The target is a beta-L-arabinofuranosidase domain-containing protein.

Target sequence: MVATLRVPSWAAGAAVVDRDGHRKAGPGSFSMRRRFSVGEEIHLDLPVAPRWTAADPRIDAVRGCVAVERGPLVLCVESTDIPGGPHVDHVRVDPDRPLRDDGAVTASGVLVEHTDAAWPYGQAGQRDRAGAPVRIPLVPYHSWAARGPSTMRVWLPTV

Starting nanobody binder, numbered sequentially along the chain: QVQLQESGGGLVQAGGSLRLSCAKSGRTLSIRRMGWFRQAPGKEREFVAAIISKLGITNYADSVKGRFTILRDKGMNTAYLQMNSLEPEDTAVYYCAALGSDPDSDPLEYFWGQGTQVTVSS

The two are predicted to dock like this:
Amino acid sequence: MVATLRVPSWAAGAAVVDRDGHRKAGPGSFSMRRRFSVGEEIHLDLPVAPRWTAADPRIDAVRGCVAVERGPLVLCVESTDIPGGPHVDHVRVDPDRPLRDDGAVTASGVLVEHTDAAWPYGQAGQRDRAGAPVRIPLVPYHSWAARGPSTMRVWLPTV
Amino acid sequence: QVQLQESGGGLVQAGGSLRLSCAKSGRTLSIRRMGWFRQAPGKEREFVAAIISKLGITNYADSVKGRFTILRDKGMNTAYLQMNSLEPEDTAVYYCAALGSDPDSDPLEYFWGQGTQVTVSS
């Protein structure tokens, strides 16, 4: 008998778990040919931890930006969640630091004072910090503005 | 403590080439960006080029696109600026800059070099 499992395109770290243990399953189809016992279970473990997604560098509008996804969901920064209340354009995320997922997905980053300043931000010839460090909540894109009027951003500039 | 040291500057005739180097020394950093700025006499310091280390993306000022190339040694503490087709308007002090932090923690900080002079004669 052949059992075929569909592994979603976003699930690069998926695994099939059965009586024989764990086996990696890449995106696409995963097939098993063998005899199955009555009541035997086969599990498909999908990686639903939040992950960074890089922008296509050929697209100028999002060049050097990243997004955050969680399983099939695209996440965004919403202005109501930014400490101190600045516009979402003041956020710079740090993809070298891990995303946290402990009830809410959060990213590490900084808030910059001037959104149009050239990189690197700061006074030339001075050793300075790059904006105020923050942890920034991320919400599913389909849920933004559910708590009232706000602005949001999916493609986030990096530090 | 972290230090950035530029080298490779000098006098060159218009149309010539120079390669600047920027060596980082001191404690290990997780570097997010490295880049170059320049300051001509009587002018504000201006952006020249940068590389975003994790993304591998390079950005250039319009005035240097196609003539300058920023490069970085893999796994390393050195950035380069290859400058071709130099013009007298490229005459400036060139500064290396980096944005980074200690691995796994600490706030992000900017680090600046002391600069190296590039002079392009007509």

All structures and outcomes here are model predictions, not experimental findings.

The first candidate changes binder Leu108 to Gly in CDR3, where the leucine rests against target Val159 and forms a backbone hydrogen bond with target Ala130. With this substitution, predicted binding weakens sharply. No reliable complex emerges, possibly because glycine removes hydrophobic packing and loosens the loop.

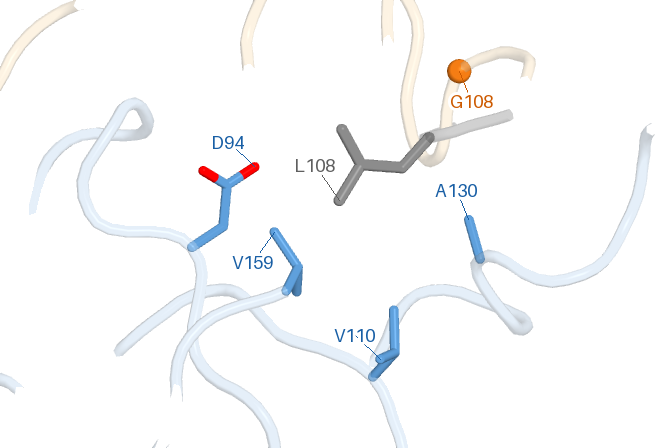
Leu108 to Gly, with the old side chain gray, the new residue orange, and target Asp94, Val110, Ala130 and Val159 blue. Here and below, any dashes link polar atoms that lie close in one sampled model; the discussion ignores those that don't recur across predictions.

In CDR1, Ile31 to Arg replaces a binder residue with no consistent target contact. The computed binding call is much weaker than for the running best, still the starting design. The binder cannot be placed with confidence, and the contacts do not explain why.

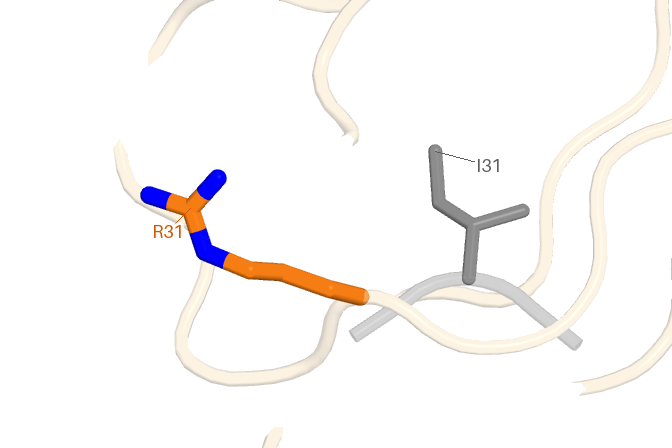
Ile31 to Arg, with no target residue near enough to draw.

Binder Leu108 to His puts a polar ring in place of the leucine beside target Val159 and Ala130. The variant is predicted to lower affinity greatly. Its binding mode is uncertain, which suggests that histidine suits this nonpolar contact poorly.

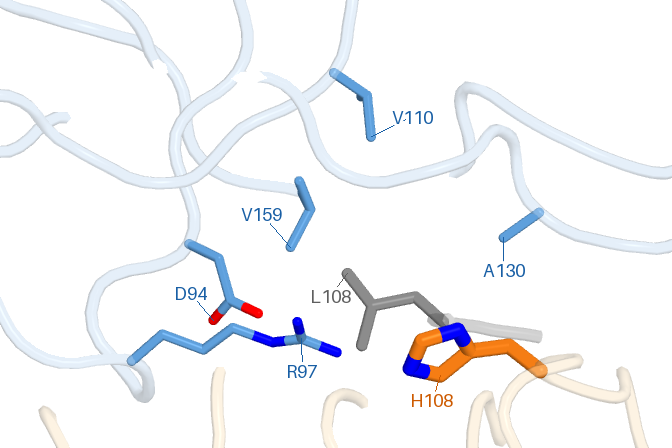
Leu108 to His, with target Asp94, Arg97, Val110, Ala130 and Val159.

Leu99 to Lys alters another binder CDR3 leucine that lies against target Val159. This is expected to leave the binder holding the target far less tightly. No dependable pose results, perhaps because a charged amine is costly to bury here.

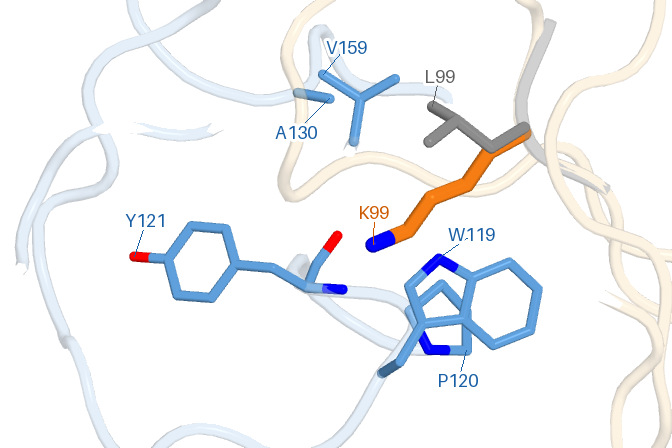
Leu99 to Lys, overlaid on the earlier design's pose, with target Trp119, Pro120, Tyr121, Ala130 and Val159.

Binder Leu108 to Met exchanges the branched side chain touching target Val159 for an unbranched hydrophobic one. The change seems to hurt predicted binding badly. No well-defined complex forms, so hydrophobicity alone appears insufficient and leucine's shape probably matters.

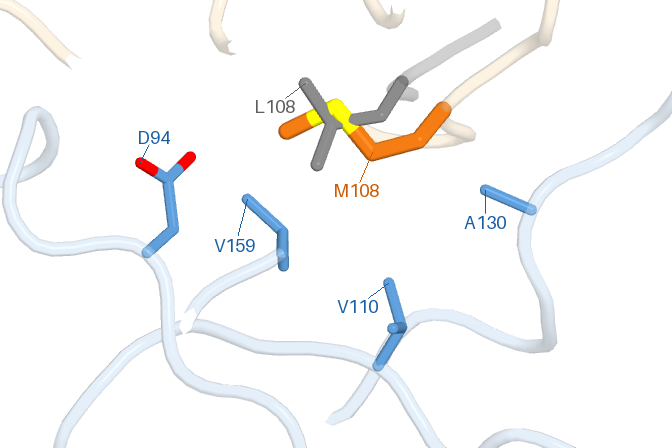
Leu108 to Met, with target Asp94, Val110, Ala130 and Val159.

In CDR2, binder Ile57 to Asn replaces a side chain lying against target Pro57 and Arg63. With this substitution, modelled binding stays about the same, and the running best is retained. The asparagine touches target Gly64 instead. Among other shifts, binder Arg33 trades a hydrogen bond to target Thr158 for one to Tyr121, and binder Asn59 loses its bond to target Arg63. These changes may offset one another.

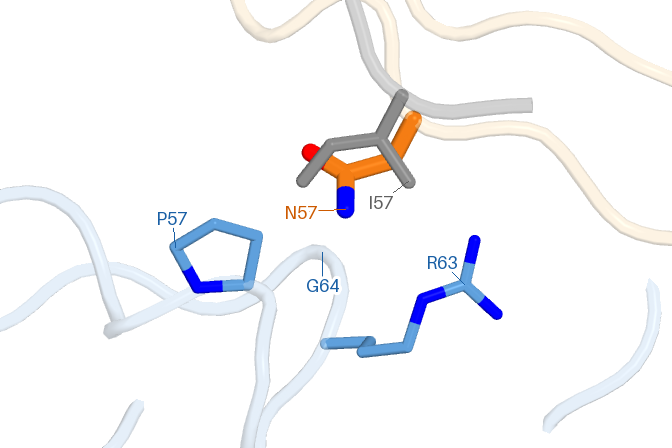
Ile57 to Asn, with target Pro57, Arg63 and Gly64.

Binder Gly35 to Glu adds an acidic side chain at a CDR1 position that only grazes target Trp119. The predicted binding call falls far below that of the running best. No credible pose is found, plausibly because there is little room for a charged group beside the tryptophan.

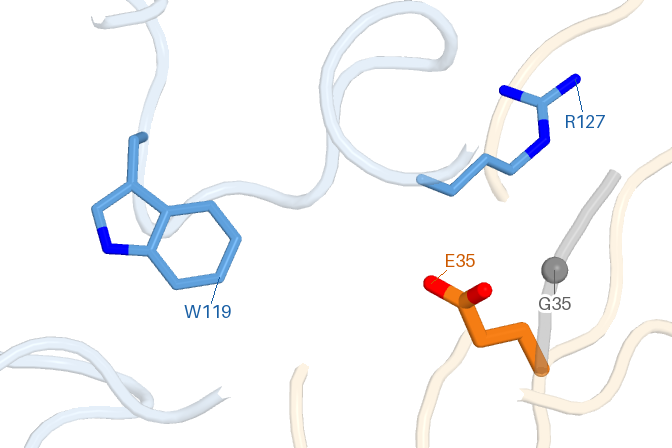
Gly35 to Glu, with target Trp119 and Arg127.

Binder Lys54 to Ser shortens a CDR2 residue that hydrogen-bonds to the backbone of target Pro95 and forms a salt bridge with target Asp96. The variant is predicted to enhance affinity and becomes the running best. Serine only brushes those residues, so the contacts do not account for the gain. The lysine's interactions may not repay the cost of ordering and desolvating it.

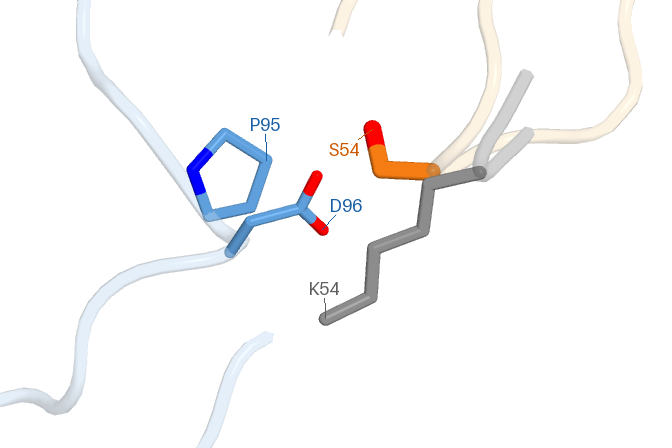
Lys54 to Ser, with target Pro95 and Asp96.

With Ser54 in place, binder Leu108 to Phe sets an aromatic ring where the leucine meets target Val159 and Ala130. The modelled binder probably holds the target much less tightly. No reliable arrangement emerges, again consistent with a site that selects for leucine's size and shape.

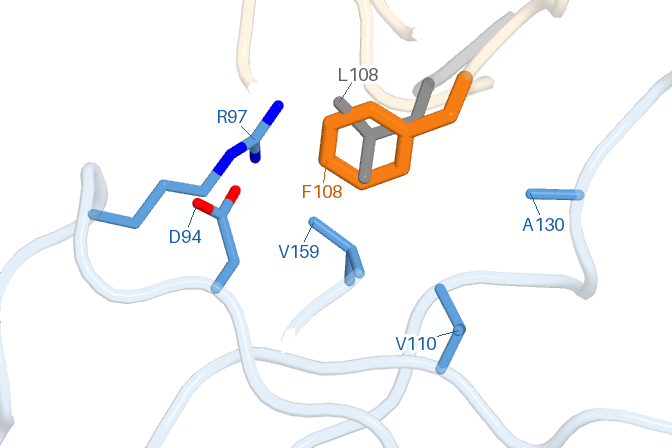
Leu108 to Phe, with target Asp94, Arg97, Val110, Ala130 and Val159.

Binder Leu99 to Ile moves the branch point of a side chain touching target Val159. The change seems to do little to predicted binding and is not carried forward. Isoleucine leans on target Trp119 and Tyr121 instead, while binder Asp106 loses its backbone hydrogen bond to target Arg97. Unlike lysine, another aliphatic residue can apparently find comparable packing here.

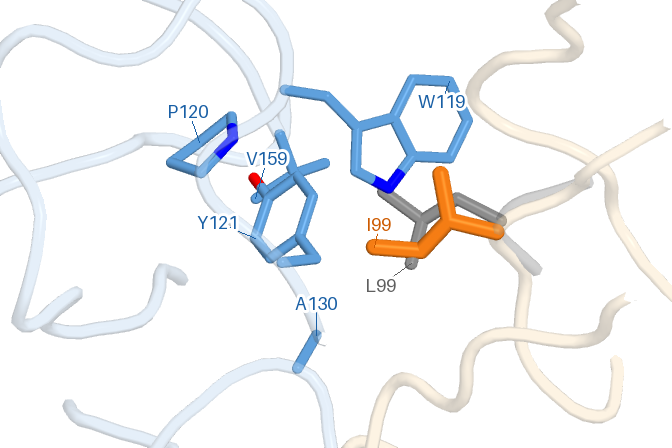
Leu99 to Ile, with target Trp119, Pro120, Tyr121, Ala130 and Val159.

In CDR3, binder Tyr110 to Ile replaces a ring that contacts target Pro120, Tyr121, Asp128, Arg129 and Ala130 and hydrogen-bonds to the Tyr121 backbone. When it is applied, binding is expected to strengthen, and the candidate becomes the running best. Isoleucine sits against target Tyr121 and Arg129, with a backbone hydrogen bond to Asp128. Elsewhere, binder Arg33 and Asn59 gain contact with target Ala118 and binder Phe37 with target Gln123, while binder Leu55 leaves target Val66. The smaller side chain may let the neighbouring surfaces settle together.

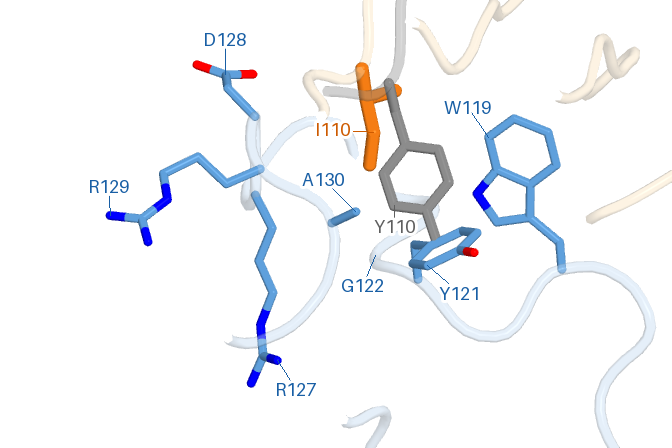
Tyr110 to Ile, with target residues including Tyr121, Asp128, Arg129 and Ala130.

On this background, binder Leu108 to Ala trims the side chain touching target Val159 to a methyl group. The computed binding call is far weaker than for the running best. The complex is left poorly defined. Alanine could in principle keep the backbone bond to target Ala130, so the missing side-chain fit is the likelier cause.

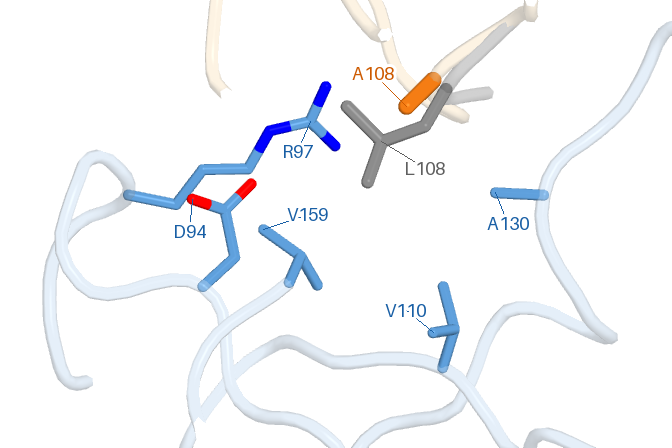
Leu108 to Ala, overlaid on the earlier design's pose, with target Asp94, Arg97, Val110, Ala130 and Val159.

Binder Pro107 to Asp changes a CDR3 residue that, in the running best, makes only glancing contact with target Arg97. The variant is predicted to raise affinity and is carried forward. The aspartate forms a salt bridge with target Arg129. Binder Asp104 gains a salt bridge and a backbone hydrogen bond with target Arg97, replacing bonds from binder Ser101 and Ser105, and binder Asp106 hydrogen-bonds to target Ser108. Negative charge probably suits this basic patch, and removing proline may also free the loop to adjust.

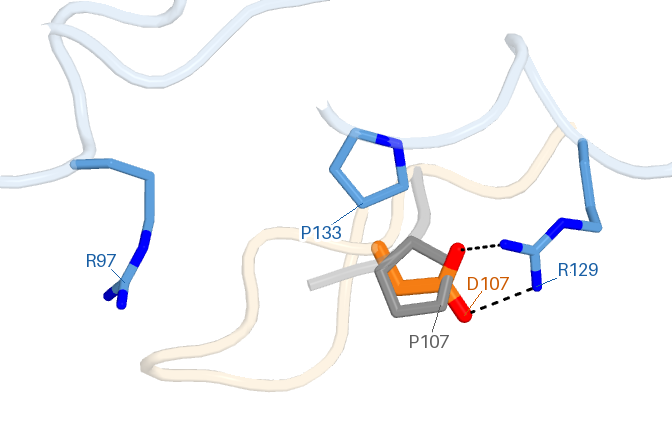
Pro107 to Asp, with target Arg97, Arg129 and Pro133.

In CDR1, binder Arg33 to Lys replaces a residue that lies against target Trp119 and hydrogen-bonds to the target backbone at Ala118, Thr158 and Val159, near the like charge of target Arg92. The binder is expected to hold the target about as tightly, and the running best stands. Lysine keeps these contacts except the Thr158 bond, and binder Leu99 gains contact with target Trp119. Either long, basic side chain appears able to fill the role.

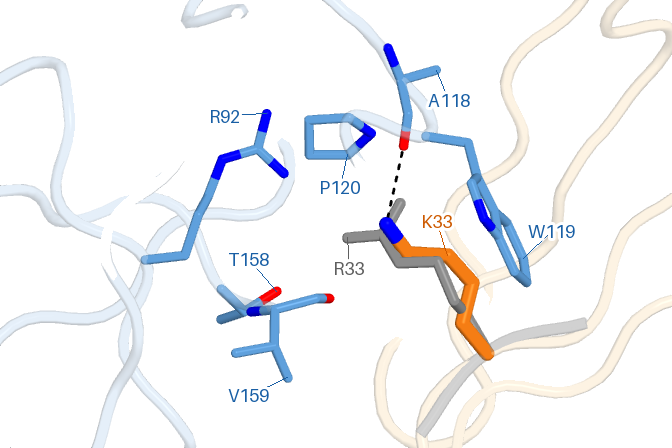
Arg33 to Lys, with target Arg92, Ala118, Trp119, Pro120, Thr158 and Val159.

Binder Arg33 to Leu puts an uncharged side chain at the same site, beside target Trp119 and Arg92. The change seems to hurt modelled binding severely. No trustworthy pose remains. Leucine's side chain cannot donate hydrogen bonds to the target backbone, a loss that probably outweighs any relief of charge repulsion.

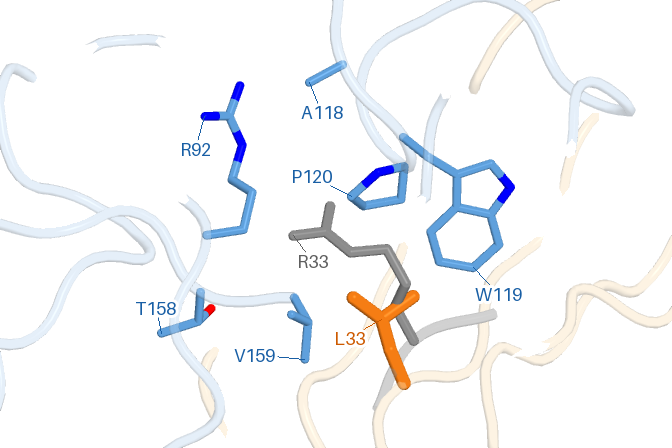
Arg33 to Leu, with target Arg92, Ala118, Trp119, Pro120, Thr158 and Val159.

At the base of CDR3, binder Ala97 to Gln enlarges a residue that rests on target Trp119. With this substitution, predicted binding weakens greatly, and the candidate is set aside. Glutamine makes no lasting target contact, and the binder shifts position. Binder Ile52 and Ser54 gain contacts, but binder Arg32 loses its salt bridge to target Asp96 and binder Arg33 its bond to target Ala118. The longer, polar side chain likely does not fit beside the tryptophan.

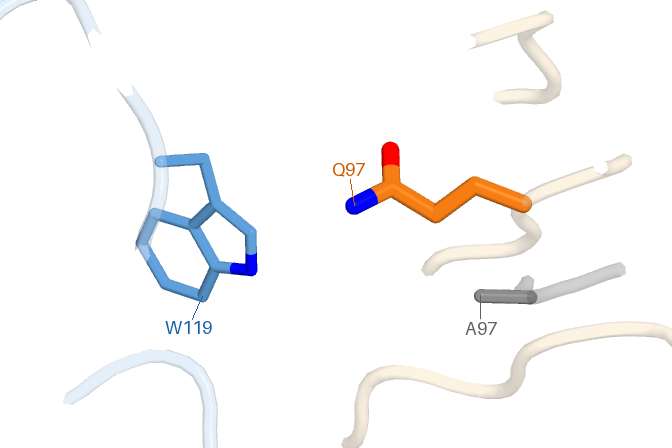
Ala97 to Gln, with target Trp119.

The best design overall combines Lys54 to Ser, Pro107 to Asp and Tyr110 to Ile. It is predicted to bind far better than the starting design, and its interface is modelled with confidence.

Final sequence: QVQLQESGGGLVQAGGSLRLSCAKSGRTLSIRRMGWFRQAPGKEREFVAAIISSLGITNYADSVKGRFTILRDKGMNTAYLQMNSLEPEDTAVYYCAALGSDPDSDDLEIFWGQGTQVTVSS

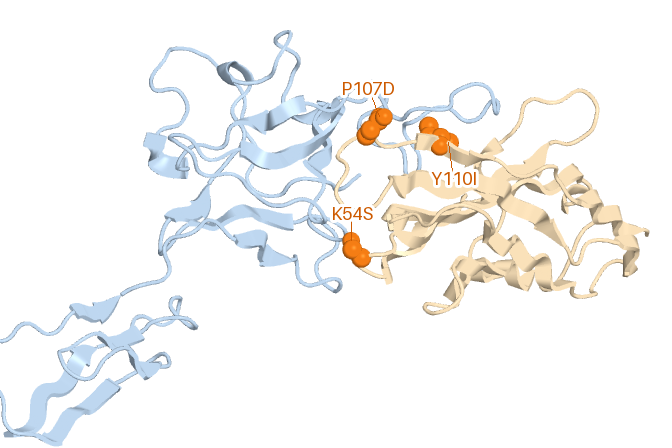
The final complex, with the target pale blue, the binder pale orange and the side chains that differ from the start as orange spheres.

The predictions favor a binder that fits closely around target Val159 and Trp119. Binder position 108 calls for leucine, since Gly, Ala, His, Met and Phe all fare far worse, while position 99 accepts Leu or Ile but not Lys. Beside target Trp119, which binder Phe37 and Phe47 also contact, binder Gly35 and Ala97 are best kept small. Binder position 33 needs a long, basic hydrogen-bond donor, Arg or Lys, to reach the target backbone.

Around this core, the predictions favor an acidic CDR3, with binder Asp104, Asp106 and Asp107 facing target Arg97 and Arg129. Binder Arg32 pairs with target Asp94 and Asp96, although no substitution tests it. The binder does better with Ile than Tyr at position 110 and with Ser than Lys at 54, and position 57 tolerates Ile or Asn. The changes to avoid are replacing Leu108, adding charge or polar bulk at 35, 97 or 99, making 33 nonpolar, and placing Arg at 31, even though Ile31 has no stable contact with the target.